# A nanobody against a Spirochaetota PIN domain protein

The surface this nanobody covers is a patch of helices, loops and a little strand on a PIN domain protein from Spirochaetota. It mixes hydrophobic side chains with charged groups and exposed backbone. Structures and binding outcomes alike are in silico predictions, not measurements.

The target sequence, which may be one domain of the protein: MSFEIESKLLIQEQIKKGYFNLVWSFILDFENEENPYEDIKESVKNWKKISKEFVQPEDVIRIKANELRKKYGFGAKDSLHISCALYSQCDYLLTTDKKMIKKGLSLNHIKILNPIQFVAQMEEENDQ

The starting nanobody: QVQLQESGGGLVQAGGSLRLSCAASGNISDIYNTGWYRQAPGKERELVASIFFGGRTNYADSVKGRFTISRDNAKNTVYLQMNSLKPEDTAVYYCAASPRYYGRNRRYNEDDIDYWGQGTQVTVSS

The two are predicted to dock like this:
Amino acid sequence: MSFEIESKLLIQEQIKKGYFNLVWSFILDFENEENPYEDIKESVKNWKKISKEFVQPEDVIRIKANELRKKYGFGAKDSLHISCALYSQCDYLLTTDKKMIKKGLSLNHIKILNPIQFVAQMEEENDQ
Amino acid sequence: QVQLQESGGGLVQAGGSLRLSCAASGNISDIYNTGWYRQAPGKERELVASIFFGGRTNYADSVKGRFTISRDNAKNTVYLQMNSLKPEDTAVYYCAASPRYYGRNRRYNEDDIDYWGQGTQVTVSS
Repeated sequence: MSFEIESKLLIQEQIKKGYFNLVWSFILDFENEENPYEDIKESVKNWKKISKEFVQPEDVIRIKANELRKKYGFGAKDSLHISCALYSQCDYLLTTDKKMIKKGLSLNHIKILNPIQFVAQMEEENDQ
Repeated sequence: QVQLQESGGGLVQAGGSLRLSCAASGNISDIYNTGWYRQAPGKERELVASIFFGGRTNYADSVKGRFTISRDNAKNTVYLQMNSLKPEDTAVYYCAASPRYYGRNRRYNEDDIDYWGQGTQVTVSS
């Protein structure tokens, strides 16, 4: 079992217990509907089931996403993901996309982390 | 640059209502937080209400239940509906906007405001 899978399961349990609010979005649904592997598609749907909020398409999201593309060079889908997270005033955006994480280090906005990084950060904060 | 234009101020009797408007122009896509501050004579400027890019709102305790902030994205306009007005609400009301993003764990304050309107007078007579 990979370390990343264990981190995802821990994060899901923390969300279920109410320690974090998970925000889901229309772009996550769109990407999952394109997934040809039903076991992966169903696993992603389990994340949606525990979310507290759902971001719908809005013109201001598209406009902000276009600004992110122009300013920081994110791809179109990545810019939409970030814009949705900004729109919902998220503290973190979780991804396994290493390029997105690296490019996100230049942002003064939201922290873009993978699940392992996020768990490590939560453990540091909980030691207080 | 962002320009903010207030309107809707005026004289009203206690118990009445007013609706302030703040129309934004310029590089408005840079704005994350828009709100209303007020300053009564001899007092410090204070936050009244704010609305975040995604719609979350915040209110001063003194106006909760009486004032409602809202936004019309198509018109790039933020509104403050002020009901059950009291003489203590008499002040110059300023529209304010910030290009700074903070997650839900951090709060905006007056030092984070980069853009101010010119102010509109609200006077509530007894």

Residues are numbered sequentially along each chain, not by an antibody scheme. Each design is made from the best so far, the incumbent, and compared with it. All changes are to the binder.

## F52L/F53L/Y102T/R104H

Does F52L/F53L/Y102T/R104H cost us anything in binding to the target? Yes, a great deal of predicted binding is lost.

In the incumbent's CDR2, F52 rests on target Q89, and F53 lies against target V60, K64, L86 and Y87. In CDR3, the backbone of Y102 hydrogen bonds to target Q89. Binder R104 forms a salt bridge with target E53, packs against Q89 and makes hydrogen bonds involving backbone at S88, Q89 and D91. Leucines offer less surface than rings, and histidine lacks arginine's reach, but any of the changes could be responsible. The model cannot place this variant reliably, so its new contacts are unknown.

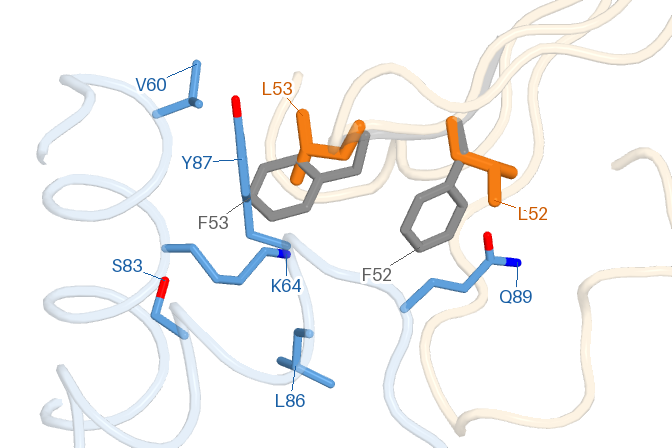
F53L and F52L are laid onto the earlier pose near target V60, K64, L86, Y87 and Q89, with old side chains gray, new ones orange and target residues blue. Each close-up shows one of several predicted models, with close polar atoms joined by dashes; only those that persist from model to model count as bonds in the text.

## D30E/Y32W/R104M/Y108W

Is D30E/Y32W/R104M/Y108W a gain-of-affinity combination? No, it sharply reduces predicted affinity.

In CDR1, D30 sits near the similarly charged target E67, a repulsion glutamate would not relieve. Binder Y32 hydrogen bonds to target K64 and packs against K64 and L86, while Y108 in CDR3 only grazes target Q89. Methionine at 104 cannot form a salt bridge, a plausible cause, though no dependable pose emerges to check it against.

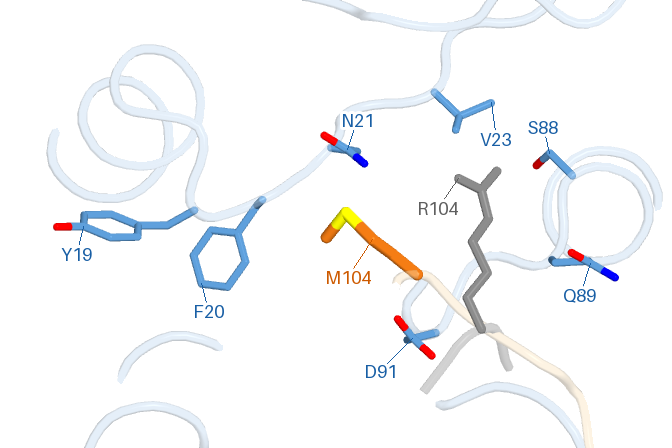
R104M is shown with target N21, V23, S88, Q89 and D91.

## Y101F

What is the expected affinity change for the Y101F variant? A large decrease.

Binder Y101, in CDR3, nestles against target L86, Q89, H109 and I110 and hydrogen bonds to the backbone of C90. Phenylalanine keeps the ring and drops only the hydroxyl, yet the binding pose becomes uncertain. This suggests the site needs a polar anchor as well as aromatic packing.

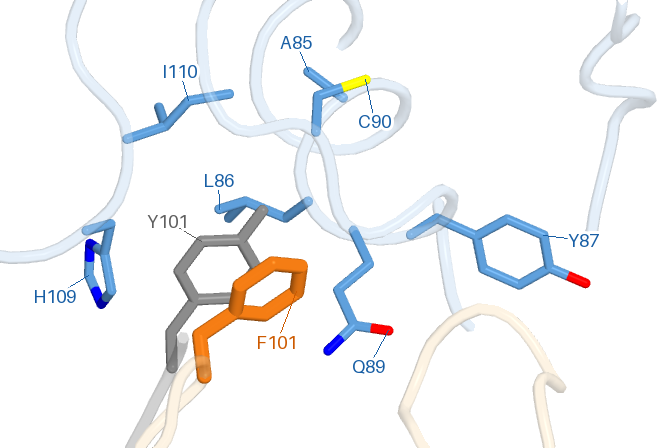
Y101F is laid onto the earlier pose among target L86, Q89, C90, H109 and I110.

## R100Q

Does R100Q cost us any binding? No, it gains predicted binding by a wide margin and becomes the incumbent.

Neither arginine nor glutamine at this CDR3 position keeps a steady contact with the target, so the contacts do not explain the gain. Removing a charge beside binder Y101 might help the loop settle, but that is conjecture. The designs that follow carry Q100.

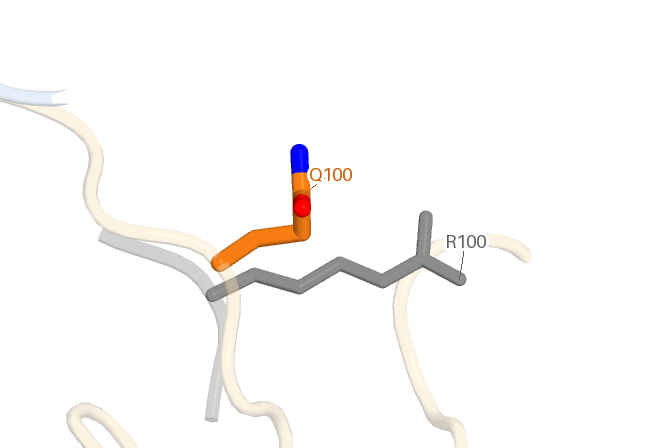
R100Q is shown with no target residue close enough to be drawn.

## S29L/Y32S/R56N/Y101N

Does S29L/Y32S/R56N/Y101N improve affinity? No, modelled affinity falls steeply.

Binder S29, in CDR1, hydrogen bonds to target E67 and, through its backbone, to K64. Binder Y32 now packs and hydrogen bonds with target K64 and H109. R56 in CDR2, which initially paired with target E53, only brushes Q89. The variant gives up the serine hydroxyl and both tyrosine rings, and has no trustworthy pose. Asparagine is probably too short to stand in for Y101, though its effect is not isolated.

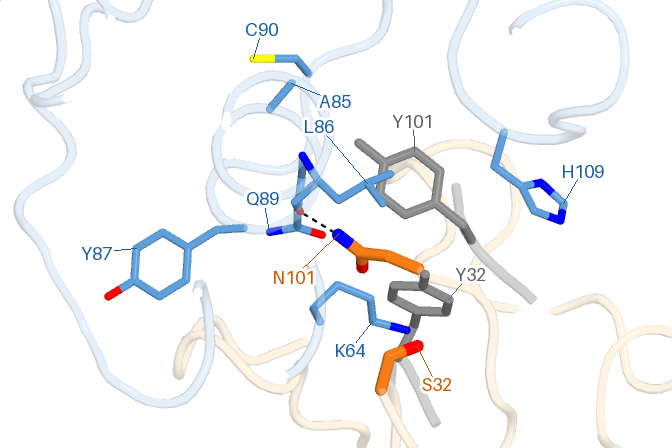
Y101N and Y32S are shown with target K64, L86, Q89, C90 and H109.

## F52L/F53L/G103E/R104G

What affinity change is expected for F52L/F53L/G103E/R104G? A steep decrease.

The CDR2 rings that cover target L86, Y87 and Q89 again shrink to leucines. Binder G103 in CDR3 skims target Q89, C90 and D91, so glutamate could bring both bulk and a like charge close to D91. Glycine at 104 leaves nothing to reach target E53. With no settled pose, these possible causes cannot be separated.

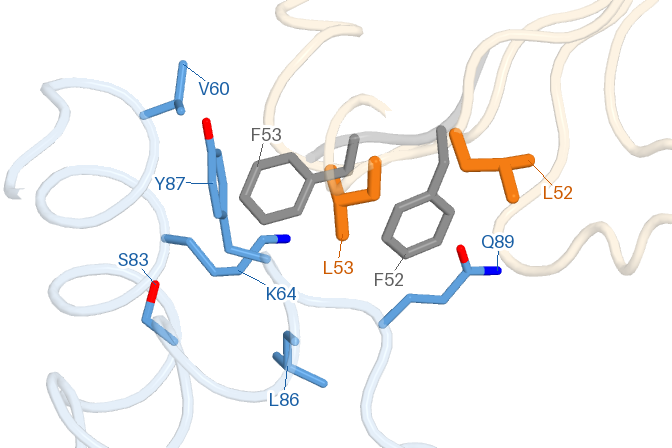
F53L and F52L are overlaid on the earlier pose beside target V60, K64, L86, Y87 and Q89.

## S29R/Y32H/Y101W/R104I

Is there a binding cost to S29R/Y32H/Y101W/R104I? Yes, the predicted loss is large.

Arginine at 29 could in principle pair with target E67, but K64 is also close, and histidine at 32 offers a smaller ring. Tryptophan at 101 lacks the hydroxyl that likely bonds to target C90, while isoleucine at 104 cannot pair with target E53. The model finds no convincing arrangement, and no single change can be blamed.

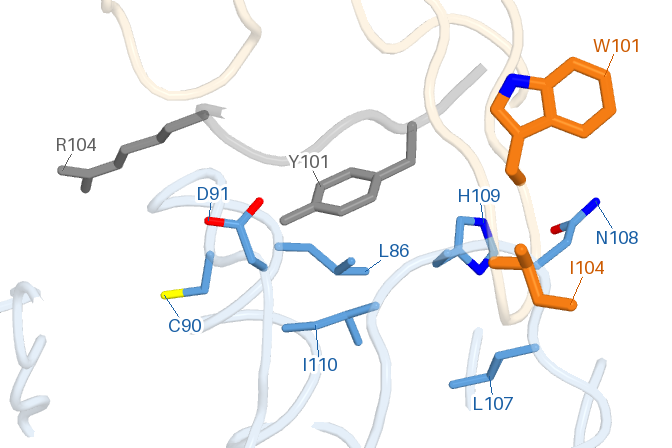
R104I and Y101W are laid onto the earlier pose near target L86, C90, D91, H109 and I110.

## S29T/F52Q/Y101V/R104T

Is S29T/F52Q/Y101V/R104T a gain-of-affinity set of changes? No, computed affinity is much lower.

Threonine keeps a hydroxyl at 29, but glutamine at 52 removes the ring lying on target Q89. Valine and threonine are short, branched replacements for the long side chains at 101 and 104. They probably cannot reach target C90 and E53, though the pose is too uncertain to tell.

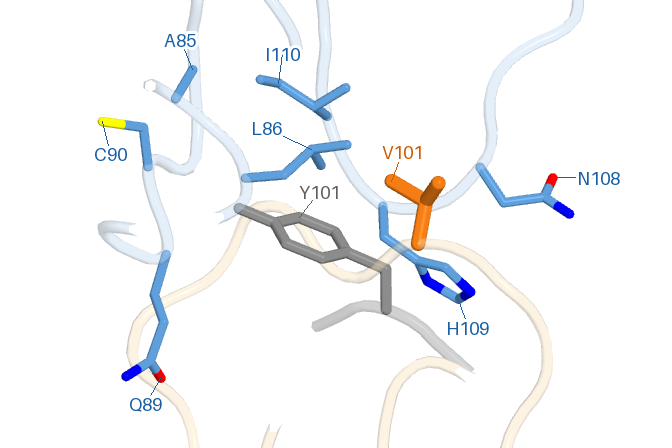
Y101V is shown with target L86, Q89, C90, H109 and I110.

## F52W

What is the expected affinity change for F52W alone? None to speak of, so the incumbent stays.

Tryptophan keeps the packing against target Q89 and adds hydrogen bonding to the backbone of L86 and Y87, presumably through its ring NH. Meanwhile binder Y32 gains packing on target L86 but loses its hydrogen bond to K64 and its packing on H109. The gains and losses may simply cancel.

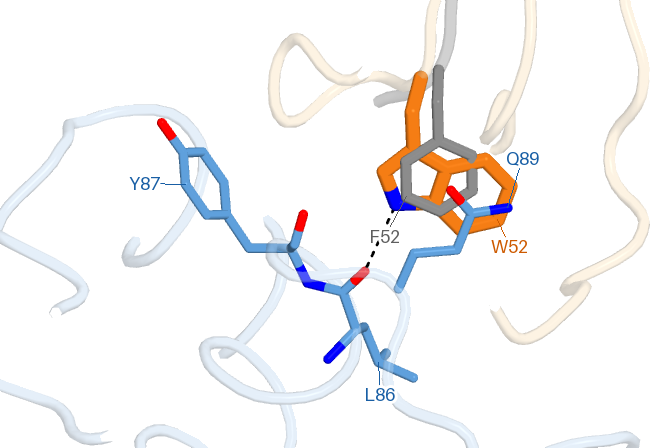
F52W is shown beside target L86, Y87 and Q89.

## R104Y

Does R104Y cost us anything in binding? Yes, predicted binding drops heavily.

Here position 104 changes alone, and that is enough to leave the complex without a reliable pose. Tyrosine can pack and hydrogen bond, but it has no positive charge for target E53. Arginine's charge and flexible length probably also hold the loop's backbone against target Q89 and D91. That reading fits every earlier replacement at this position.

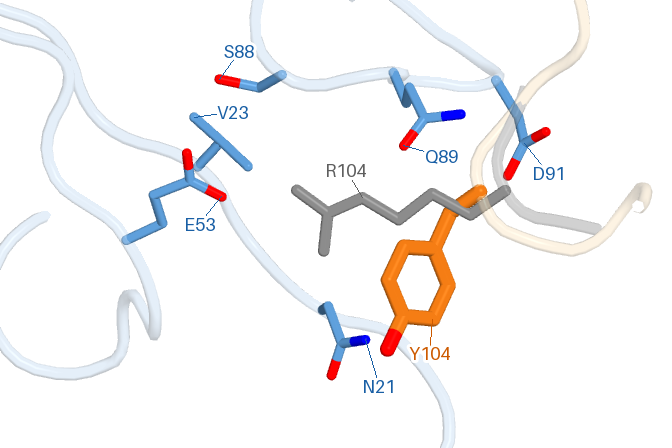
R104Y is shown with target V23, E53, S88, Q89 and D91.

## F53Y/Y102F/R104N/Y108D

Does F53Y/Y102F/R104N/Y108D raise affinity? No, it greatly reduces predicted affinity.

Tyrosine keeps the ring at 53, and phenylalanine at 102 could keep the backbone bond to target Q89. Aspartate at 108 adds a charge where contact is slight. Asparagine removes the salt bridge from 104 to target E53, making it the leading suspect given R104Y. The variant cannot be placed with confidence, so it says little about the other changes.

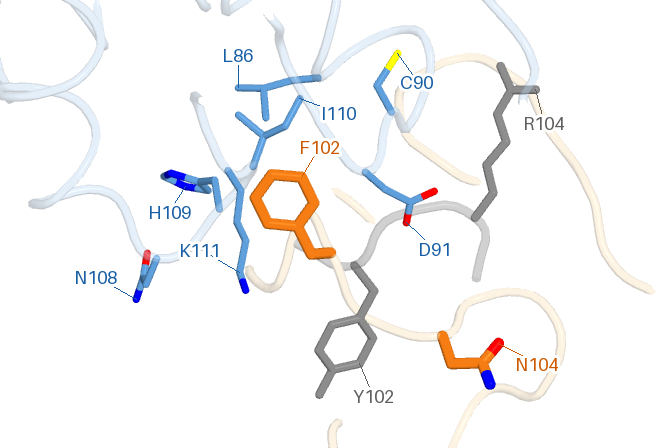
Y102F and R104N are laid onto the earlier pose near target C90, D91, N108, H109 and I110.

## G103S

What is the expected affinity change for G103S? A large decrease.

Binder G103 only lightly touches target Q89, C90 and D91, yet serine leaves the pose unresolved. Those light contacts do not explain the loss by themselves. Glycine may permit a backbone shape or close approach that its neighbors Y102 and R104 need, which would also fit the design containing G103E.

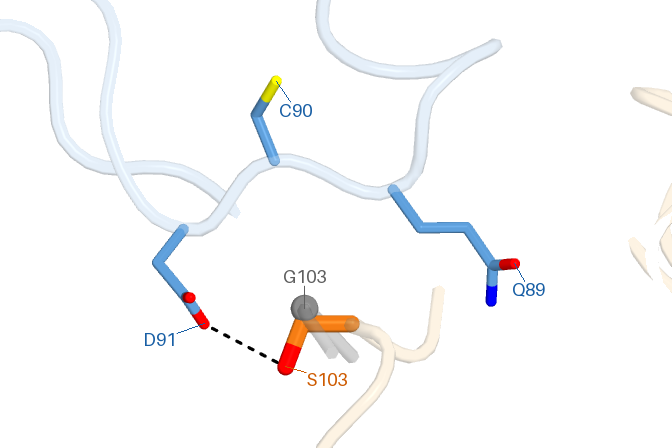
G103S is shown beside target Q89, C90 and D91.

## S29D

Does S29D cost us binding? Yes, the model predicts a severe loss.

Serine hydrogen bonds to target E67, whereas aspartate would face it with a like charge, next to the already acidic binder D30. Repulsion is plausible, although no firm pose shows it. The designs with leucine, arginine or threonine here also lost predicted binding, but each carried other changes.

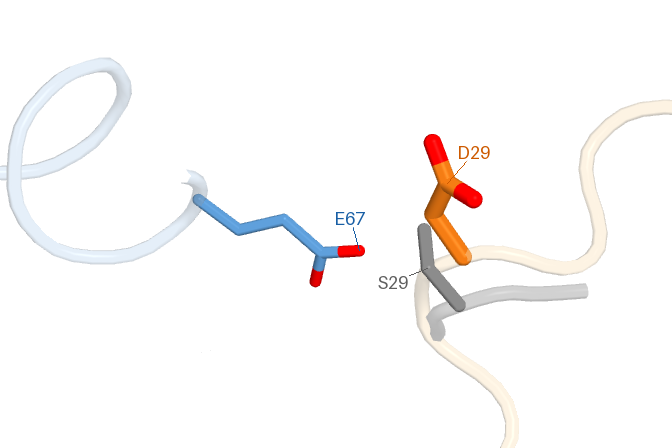
S29D is shown with target E67.

## F52W/F53Y/P99N/R107P

Is F52W/F53Y/P99N/R107P a gain-of-affinity combination? Yes, predicted affinity improves, and this design becomes the incumbent.

Binder W52 again packs against target Q89 and hydrogen bonds to the backbone of L86 and Y87. Binder Y53 keeps the packing on target L86 and Y87, gives up V60 and K64, and adds a hydrogen bond to the Y87 backbone. CDR3 positions 99 and 107 have no lasting target contact before or after, though moving a proline could reshape the loop. Since F52W alone made little difference, the other changes probably contribute, but none can be credited individually.

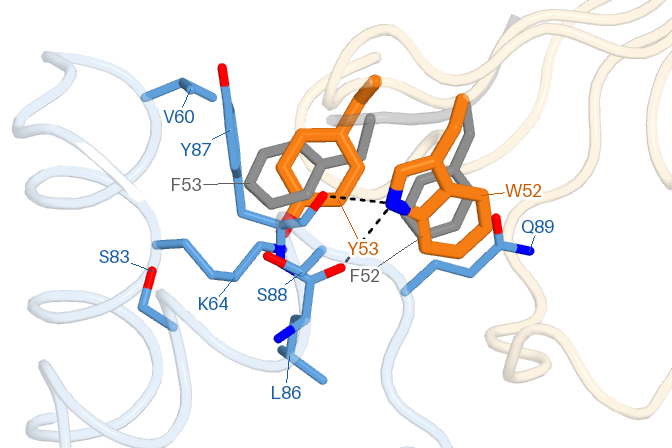
F53Y and F52W are shown with target V60, K64, L86, Y87 and Q89.

## G54S/R56T/R104V/Y108G

What is the expected affinity change for G54S/R56T/R104V/Y108G? A marked decrease.

Three of these binder positions are marginal contacts: G54 in CDR2 grazes target Y87, R56 skims E53, S88 and Q89, and Y108 brushes Q89. Valine at 104 removes the salt bridge to target E53, and no credible pose remains. Losing that arginine is the likeliest cause, though G103S warns that light contacts can matter too.

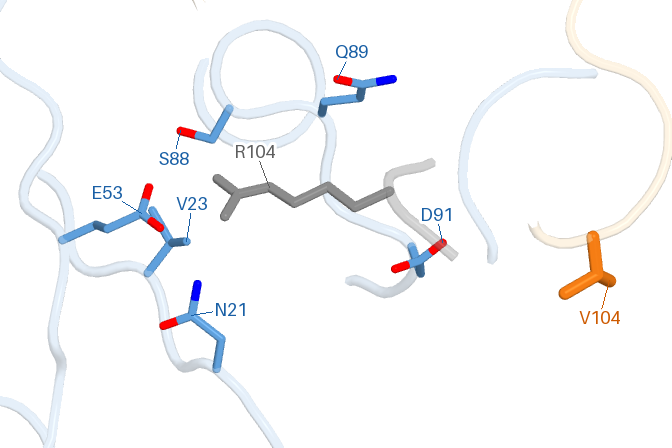
R104V is laid onto the earlier pose near target V23, E53, S88, Q89 and D91.

## The final design

The best design overall carries F52W/F53Y/P99N/R100Q/R107P. It has a confidently modelled interface and is predicted to bind far better than the start.

Its sequence: QVQLQESGGGLVQAGGSLRLSCAASGNISDIYNTGWYRQAPGKERELVASIWYGGRTNYADSVKGRFTISRDNAKNTVYLQMNSLKPEDTAVYYCAASNQYYGRNRPYNEDDIDYWGQGTQVTVSS

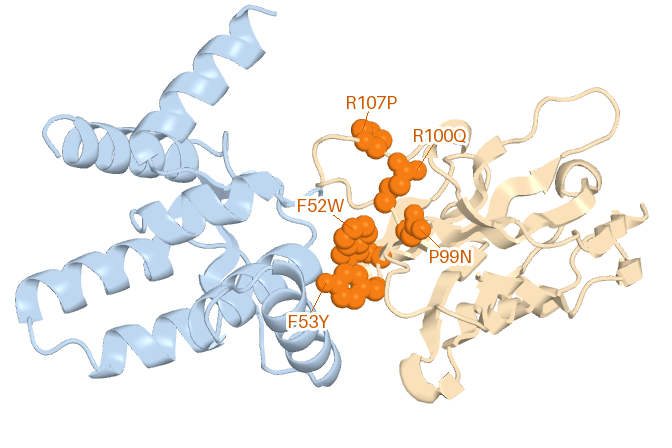
The whole final complex is shown with the target pale blue, the binder pale orange and side chains that differ from the start as orange spheres.

## What does this target want from a binder?

The predictions favor a binder that packs over target L86, Y87 and Q89 while hydrogen bonding to the backbone of that stretch. CDR3 carries much of this interface. It does best with tyrosine at 101, whose side chain in the final design bonds to the backbone of target A85 and C90, glycine at 103, and arginine at 104 to pair with target E53. Binder Y102 and N105 add hydrogen bonds to target Q89 and D91.

In CDR2, the favored design has aromatic side chains that can also donate hydrogen bonds, W52 and Y53, while Y32 in CDR1 meets target H109. Away from direct contact, the model prefers glutamine to arginine at 100. N99 and P107 are supported only as part of a combination.

The predictions argue against removing the hydroxyl at 101, adding a side chain at 103, replacing R104, or putting aspartate at 29 beside target E67.